Designing a minibinder against the thioesterase YigI

This site on YigI, a medium/long-chain acyl-CoA thioesterase, poses an awkward chemical problem. It is rich in histidines, whose rings can both pack against greasy side chains and form hydrogen bonds, and in glycines, which leave backbone exposed. How should an 86-residue binder balance oily and polar chemistry here? All structures and outcomes below are computed, not measured in an assay.

Target sequence: MDQKTLEHLPPIHHHLGGHNIYWNDKNTELTIHYTALESFTNPRGTVEGGMICAMLDDVMGLFAFLANDSKPATTINLTMDFLRPCAVGEVLTKCRFIKQGKTVLNLESEAWQNNKMIARSTANFLVLD

Starting binder: MSKRELYLEFKAIAEDFLAKADELDIPDQFVYQDRLTNLFVQITGSIELQEAFSSAFSDVQAKNGGDAEALKAVVSKALEAAEKYQ

Co-folded model of the target and the binder:
């Protein structure tokens, strides 16, 4: 990821613990690592589902921008499946298109920890012209 | 940028981090991690070294804000490693 792109990341990205952004070899899938902090946990010591949702919305929002000619886009809706508890530590997220429409981008994303999928999401983003 | 130019930029950011680490909040630590990690992989040409650096940094942070001295040690080690590739 070039330095100019890193300089334009929104503050929420780093607030969520975002770091280490890269594309797959085909430039069809964006990966972002997040470090989930203790301050993100519920009383049982697992990371709040809402924080995982925010991470997936973040990777999908950045993907929507970078993979669609730097056109701004905003979340219309987002559906979450929480599959496993998330511990404090590294969370790997991935995002790709389901369908790249002109006005609506249909995206999917996944969150992984310890080589197991902990959550997944599908979303629609509205392209803002 | 040449490897020398990449190294000088990495060194400048790393030294700025080392000077400020005790004052940084958690989001600012991630800003430094992103910038340093991006340059480190370009300097070393090694995804393995990049992952080792980034994971070491993140492990310290996951423990509620990260110990500034531990983060300084991680960055200092990466700076030493990067110097070998210029």
């Amino acid at each position: 990821m070039d330095q100019k792109t890193l300089e334009h990341l929104p503050p929420i990205h780093h607030h969520l613990g975002g770091h280490n952004i890269y594309w797959n070899d085909k430039n069809t899938e964006l990966t972002i690592h997040y470090t989930a902090l203790e301050s993100f946990t519920n009383p049982r010591g697992t990371v709040e589902g809402g924080m995982i949702c925010a991470m997936l919305d973040d990777v999908m929002g950045l993907f929507a921008f970078l993979a669609n000619d730097s056109k701004p886009a905003t979340t219309i809706n987002l559906t979450m499946d929480f599959l496993r508890p998330c511990a404090v530590g590294e969370v790997l997220t991935k995002c790709r298109f389901i369908k790249q429409g002109k006005t609506v981008l249909n995206l999917e994303s996944e969150a992984w920890q310890n080589n197991k999928m902990i959550a997944r999401s599908t979303a629609n983003f509205l392209v803002l012209d | 940028m040449s490897k020398r130019e990449l190294y000088l930029e990495f060194k400048a950011i790393a030294e700025d981090f080392l000077a400020k680490a005790d004052e940084l909040d958690i989001p600012d630590q991630f800003v430094y991690q992103d910038r340093l990690t991006n340059l480190f992989v370009q300097i070393t040409g090694s995804i393995e070294l990049q992952e080792a650096f980034s994971s070491a940094f993140s492990d310290v942070q996951a423990k509620n804000g990260g110990d500034a001295e531990a983060l300084k040690a991680v960055v200092s080690k990466a700076l030493e490693a990067a110097e070998k590739y210029q």

Each round changes the incumbent, the best design so far. Changed residues are always the binder's, and the residues they touch are the target's.

1. Problem: Leucine 39, on the binder's second helix, grazes the target's Gln3. Does changing it to alanine make the predicted association less stable? Solution: No, stability is about the same, and the incumbent stays. Alanine makes no steady contact, suggesting that the leucine contributes little.

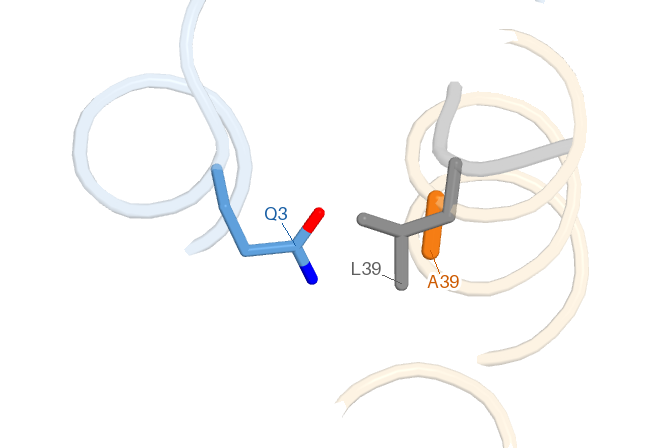
Leucine 39 to alanine near the target's Gln3, with the old side chain gray, the new one orange and target residues blue. Only one of the repeated predictions is pictured each time, with dashes for its possible hydrogen bonds; the discussion ignores those that don't recur across predictions.

2. Problem: Alanine 62, on the third helix, barely reaches the target's Thr35, Ala36, Val88 and Gly89. How would changing it to tyrosine affect the interaction? Solution: It is predicted to strengthen it, and the change is kept. Tyrosine rests against Thr35, Val88 and Gly89, probably covering surface that a methyl group cannot. Elsewhere, the binder's Asp34 gains a hydrogen bond to the target's His13.

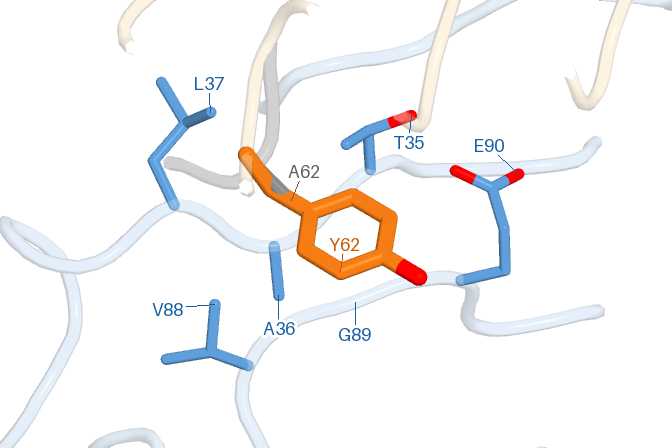
Alanine 62 to tyrosine, with target Thr35, Val88 and Gly89.

3. Problem: Phenylalanine 30, on the second helix, lies against the target's His14, Gly17, His19 and Thr35, while leucine 39 now contacts Gln3. If both become methionine, does the binder hold on differently? Solution: Yes, it is predicted to lose hold badly, and no reliable pose emerges. A flexible chain may replace the flat ring poorly, but the two changes share the blame.

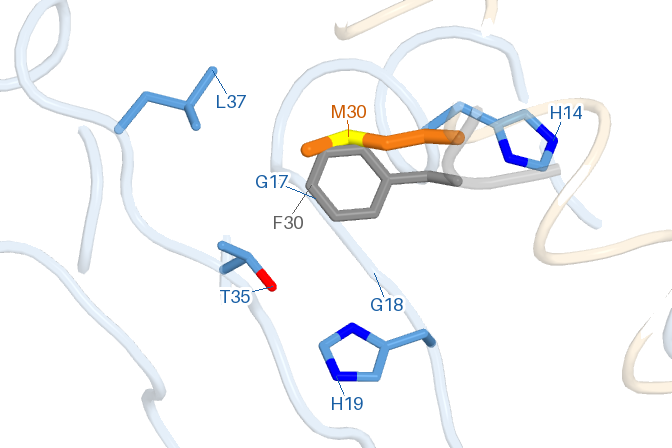
Phenylalanine 30 to methionine, with target His14, Gly17, His19 and Thr35.

4. Problem: How does leucine 39 to methionine look alone, at that same contact with Gln3? Solution: Poor; predicted binding deteriorates, though less than with the pair. Methionine only brushes Gln3, and the binder's Thr37 loses contact with the target's Asn20. Since alanine is tolerated, weaker packing on Gln3 hardly explains this.

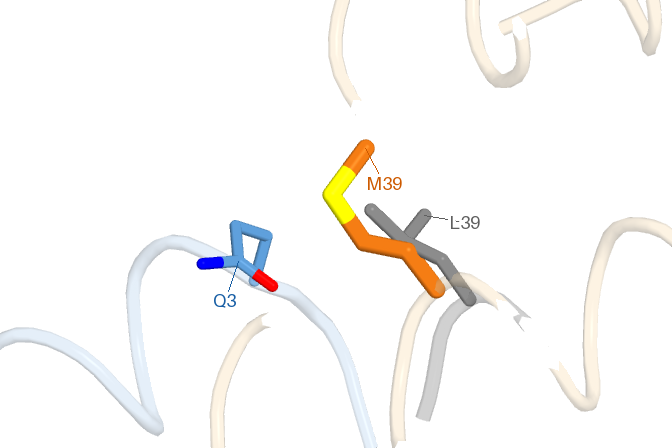
Leucine 39 to methionine, with target Gln3.

5. Problem: Arginine 35, on the second helix, skims the target's Gln3, Leu6 and Glu7. Does changing it to lysine destabilize the association? Solution: No, computed stability is about the same, so arginine stays. Lysine skims the same residues and preserves a long, positive side chain near acidic Glu7.

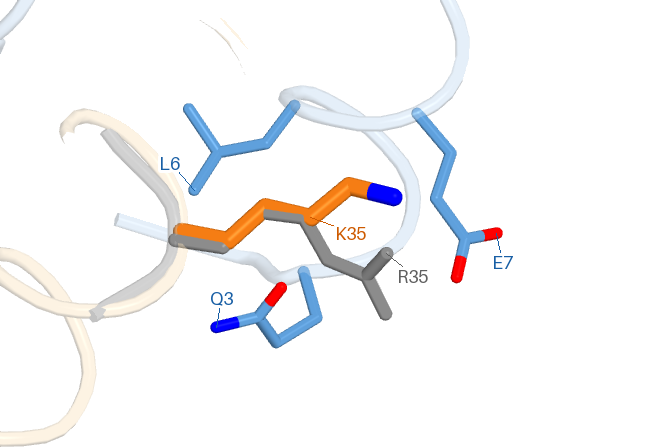
Arginine 35 to lysine, with target Gln3, Leu6 and Glu7.

6. Problem: How would arginine 35 to threonine affect the interaction, given those light contacts? Solution: It would greatly weaken it in the prediction, leaving no trustworthy pose. Such light contacts don't explain so large a loss. Charge may matter, or threonine, branched close to the backbone, may suit the helix less well than arginine or lysine.

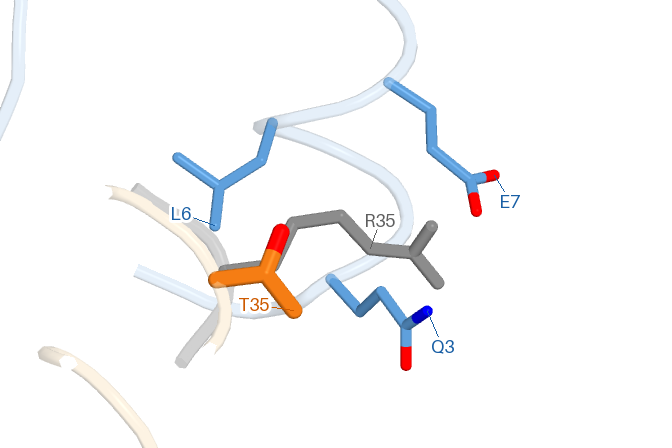
Arginine 35 to threonine, with target Gln3, Leu6 and Glu7.

7. Problem: Threonine 37, on the second helix, sits against the target's Asn20. If we change it to glutamate, does the binder hold on differently? Solution: Yes, it is predicted to hold on far better, giving a new incumbent. Glutamate lies along His19 and Asn20, hydrogen bonding to His19 and the Asn20 backbone. Its longer reach and acceptor oxygens likely suit this loop, outweighing a lost bond between the binder's Ser54 and His19.

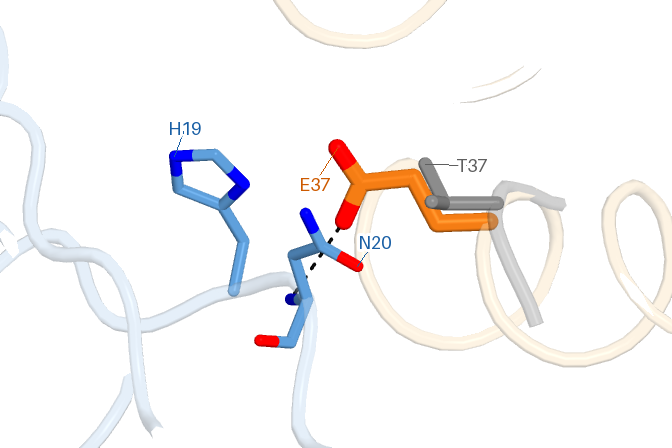
Threonine 37 to glutamate, with target His19 and Asn20.

8. Problem: Aspartate 34, on the second helix, hydrogen bonds to the target's His13, His14 and Asn20 backbone, and presses against His19. How does changing it to asparagine look? Solution: Very poor; predicted binding drops sharply, with no convincing pose. The amide removes a charge and replaces an acceptor with a donor, which may upset the network in its present surroundings.

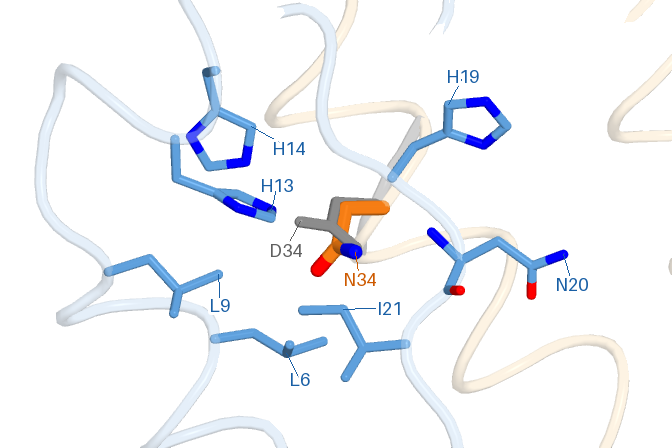
Aspartate 34 to asparagine, laid onto the earlier design's pose, with target His13, His14, His19 and Asn20.

9. Problem: Does phenylalanine 30 to asparagine, replacing the ring against His14, Gly17, His19 and Thr35, make the association less stable? Solution: Yes, the modelled association is less stable. Asparagine touches only His14, bonding to its backbone, and the binder's Asp34 loses its bond to the Asn20 backbone. With this neighbour, the new bond apparently cannot repay the lost packing.

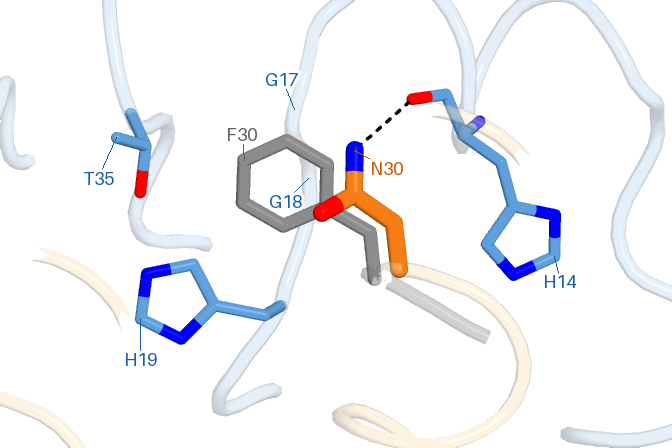
Phenylalanine 30 to asparagine, with target His14, Gly17, His19 and Thr35.

10. Problem: Arginine 35 still skims Gln3, Leu6 and Glu7. How would changing it to lysine affect the interaction now that the binder carries Glu37? Solution: It likely wouldn't change predicted binding. The same light contacts persist, and the incumbent stands.

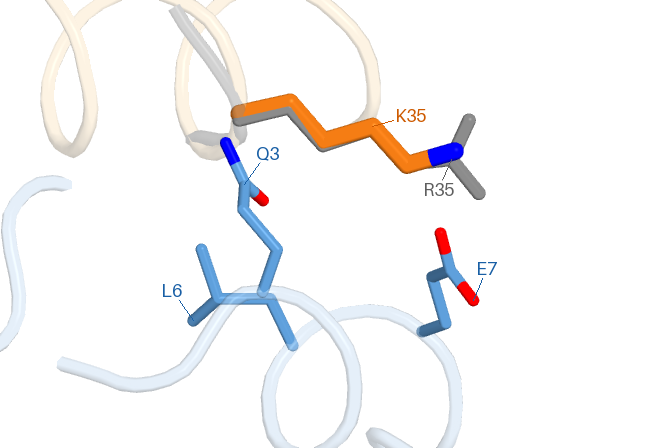
Arginine 35 to lysine, with target Gln3, Leu6 and Glu7.

11. Problem: Phenylalanine 30 covers its patch around His14, and glutamine 61, on the third helix, grazes the target's Leu37. If we change phenylalanine 30 to glutamine and glutamine 61 to arginine, does the grip differ? Solution: Yes, the predicted hold is far weaker, and no pose is dependable. Either change could be responsible.

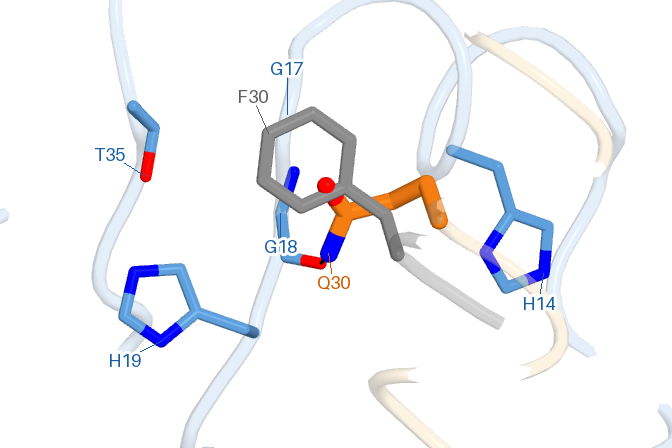
Phenylalanine 30 to glutamine, with target His14, Gly17, His19 and Thr35.

12. Problem: How does phenylalanine 30 to glutamine look by itself, on the same patch? Solution: Very poor; computed binding deteriorates heavily. Glutamine keeps His14 and Gly17 but gives up His19 and Thr35, with no hydrogen bond in return. This change could account for the previous round, leaving arginine's effect unknown.

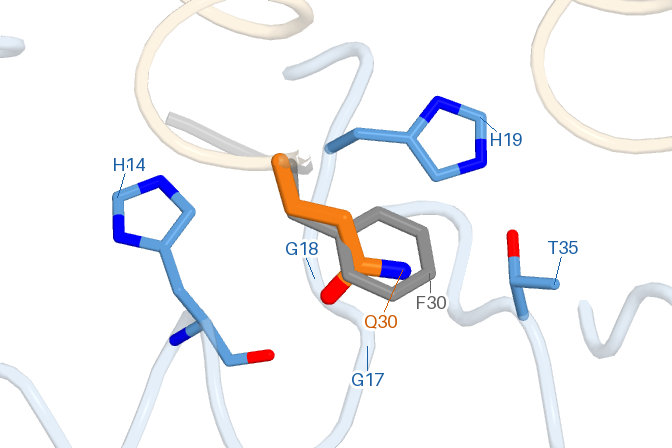
Phenylalanine 30 to glutamine, with target His14, Gly17, His19 and Thr35.

13. Problem: Phenylalanine 30 and aspartate 34 sit a helical turn apart, both touching the target's His14 and His19. Does changing both to asparagine make the association less stable? Solution: No, the predicted association becomes more stable, and both changes are kept. Asn30 hydrogen bonds to His14, Asn34 to His13, and both to the target's Gly18 backbone. The binder's Ser54 also regains its bond to His19. Each change hurts alone, so the gain belongs to the pair. Perhaps removing the ring lets both short amides settle against the loop.

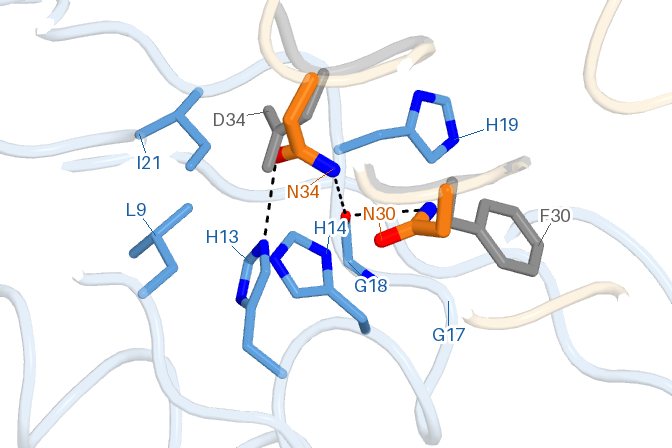
Phenylalanine 30 and aspartate 34 to asparagine, with target His13, His14, Gly18 and His19.

14. Problem: Asparagine 38, on the second helix, hydrogen bonds to the target's Gln3 and Met1 backbone and contacts Leu6; leucine 39 touches Gln3. How would asparagine 38 to leucine plus leucine 39 to isoleucine affect the interaction? Solution: They are expected to weaken it. Leu38 meets Met1, Asp2 and Leu6 without hydrogen bonding, while Ile39 makes no steady contact. The lost bonds are a plausible cause, but neither change is isolated.

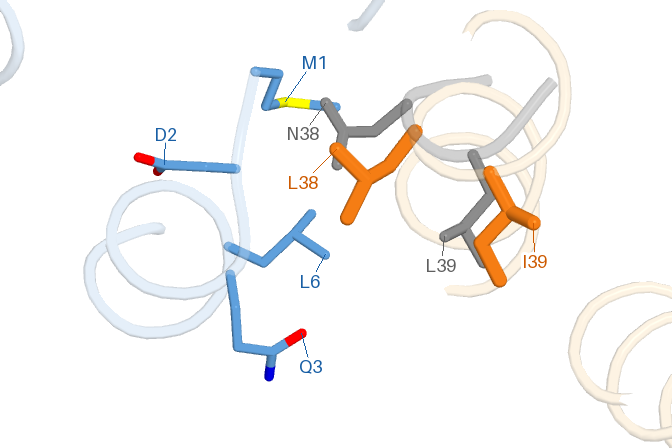
Asparagine 38 to leucine and leucine 39 to isoleucine, with target Met1, Asp2, Gln3 and Leu6.

15. Problem: Glutamine 50, on the third helix, hydrogen bonds to the target's Asn20. If we change it to leucine, does the binder hold on differently? Solution: Yes, it loses much of its predicted hold, and its placement becomes uncertain. Leucine cannot hydrogen bond through its side chain, so Asn20 probably loses a useful partner.

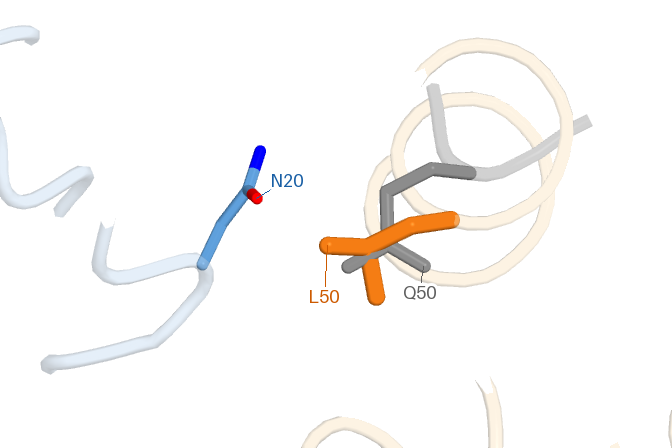
Glutamine 50 to leucine, with target Asn20.

16. Problem: Glutamine 33, on the second helix, leans on the target's His19 and hydrogen bonds to it. How does changing it to leucine look? Solution: Unremarkable, with predicted binding about unchanged, so glutamine stays. Leucine keeps the packing, while the binder's Asn30 shifts its bonding to the His14 backbone. His19 has other polar partners, which may make this bond dispensable.

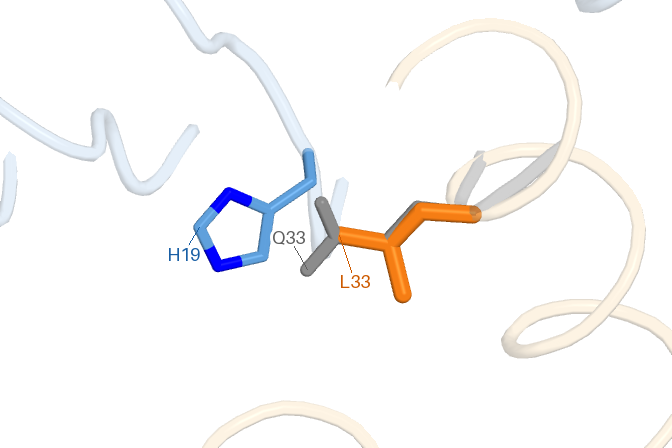
Glutamine 33 to leucine, with target His19.

17. Problem: Glutamate 37 hydrogen bonds to the target's His19 and Asn20 backbone. Does changing it to phenylalanine destabilize the association? Solution: Yes, the computed association is far less stable. The ring touches only Asn20, and the binder's Gln33 also loses its bond to His19. Together with round 7, this suggests that polar reach matters more here than bulk.

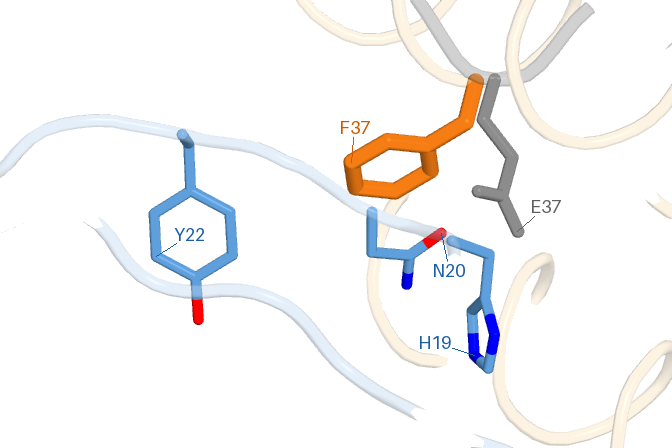
Glutamate 37 to phenylalanine, with target His19, Asn20 and Tyr22.

18. Problem: Tyrosine 62 rests on the target's Thr35, Val88 and Gly89. How would changing it to phenylalanine affect the interaction? Solution: It is predicted to weaken it. The ring keeps the same partners, and the binder's Arg35 even gains a salt bridge to the target's Glu7. The hydroxyl seems to matter, though the contacts don't show why.

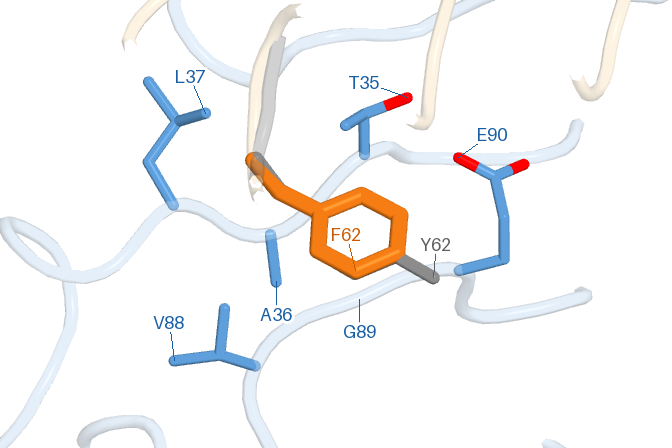
Tyrosine 62 to phenylalanine, with target Thr35, Val88 and Gly89.

19. Problem: Glutamine 61 lightly touches the target's Thr35 and Leu37. If we change it to leucine, does the binder hold on differently? Solution: Yes, it holds on better in the model and becomes the incumbent. Leucine's contacts remain just as light. The binder's Pro27 gains packing against His14 while some other contacts lapse, so the reason is unclear.

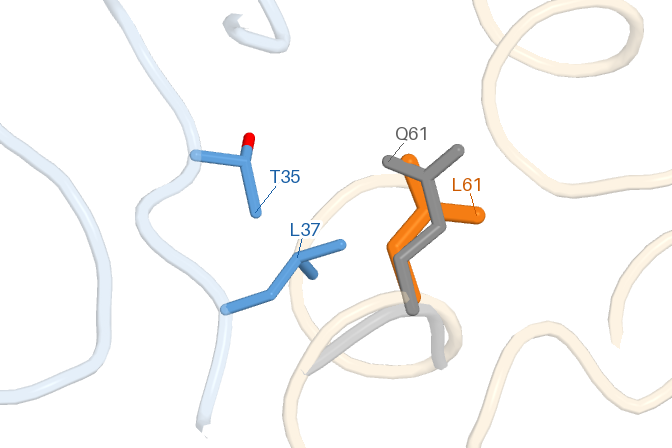
Glutamine 61 to leucine, with target Thr35 and Leu37.

That design is the overall best, carrying Asn30, Asn34, Glu37, Leu61 and Tyr62. It is predicted to bind far better than the start, with a confidently modelled interface.

Final binder: MSKRELYLEFKAIAEDFLAKADELDIPDQNVYQNRLENLFVQITGSIELQEAFSSAFSDVLYKNGGDAEALKAVVSKALEAAEKYQ

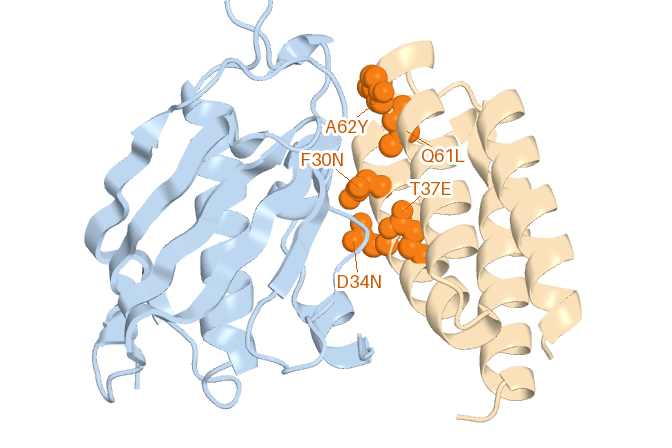
The final complex, with the target pale blue, the binder pale orange and side chains that differ from the start as orange spheres.

What does YigI want? The predictions favor a polar core facing its stretch from His13 to Asn20: on the binder, asparagines at 30 and 34 introduced together, glutamate at 37 and glutamine at 50. The binder's Ser58 and Asn38 add hydrogen bonds, while Ile26, Pro27, Val31 and Tyr62 supply packing. Leucine is favored at 61 and tolerated at 33, and 35 does best with a long, positive side chain. The predictions argue against the greasy replacements tried at 37 and 50, threonine at 35, methionine at 39, removing the hydroxyl at 62, and changing 30 or 34 alone.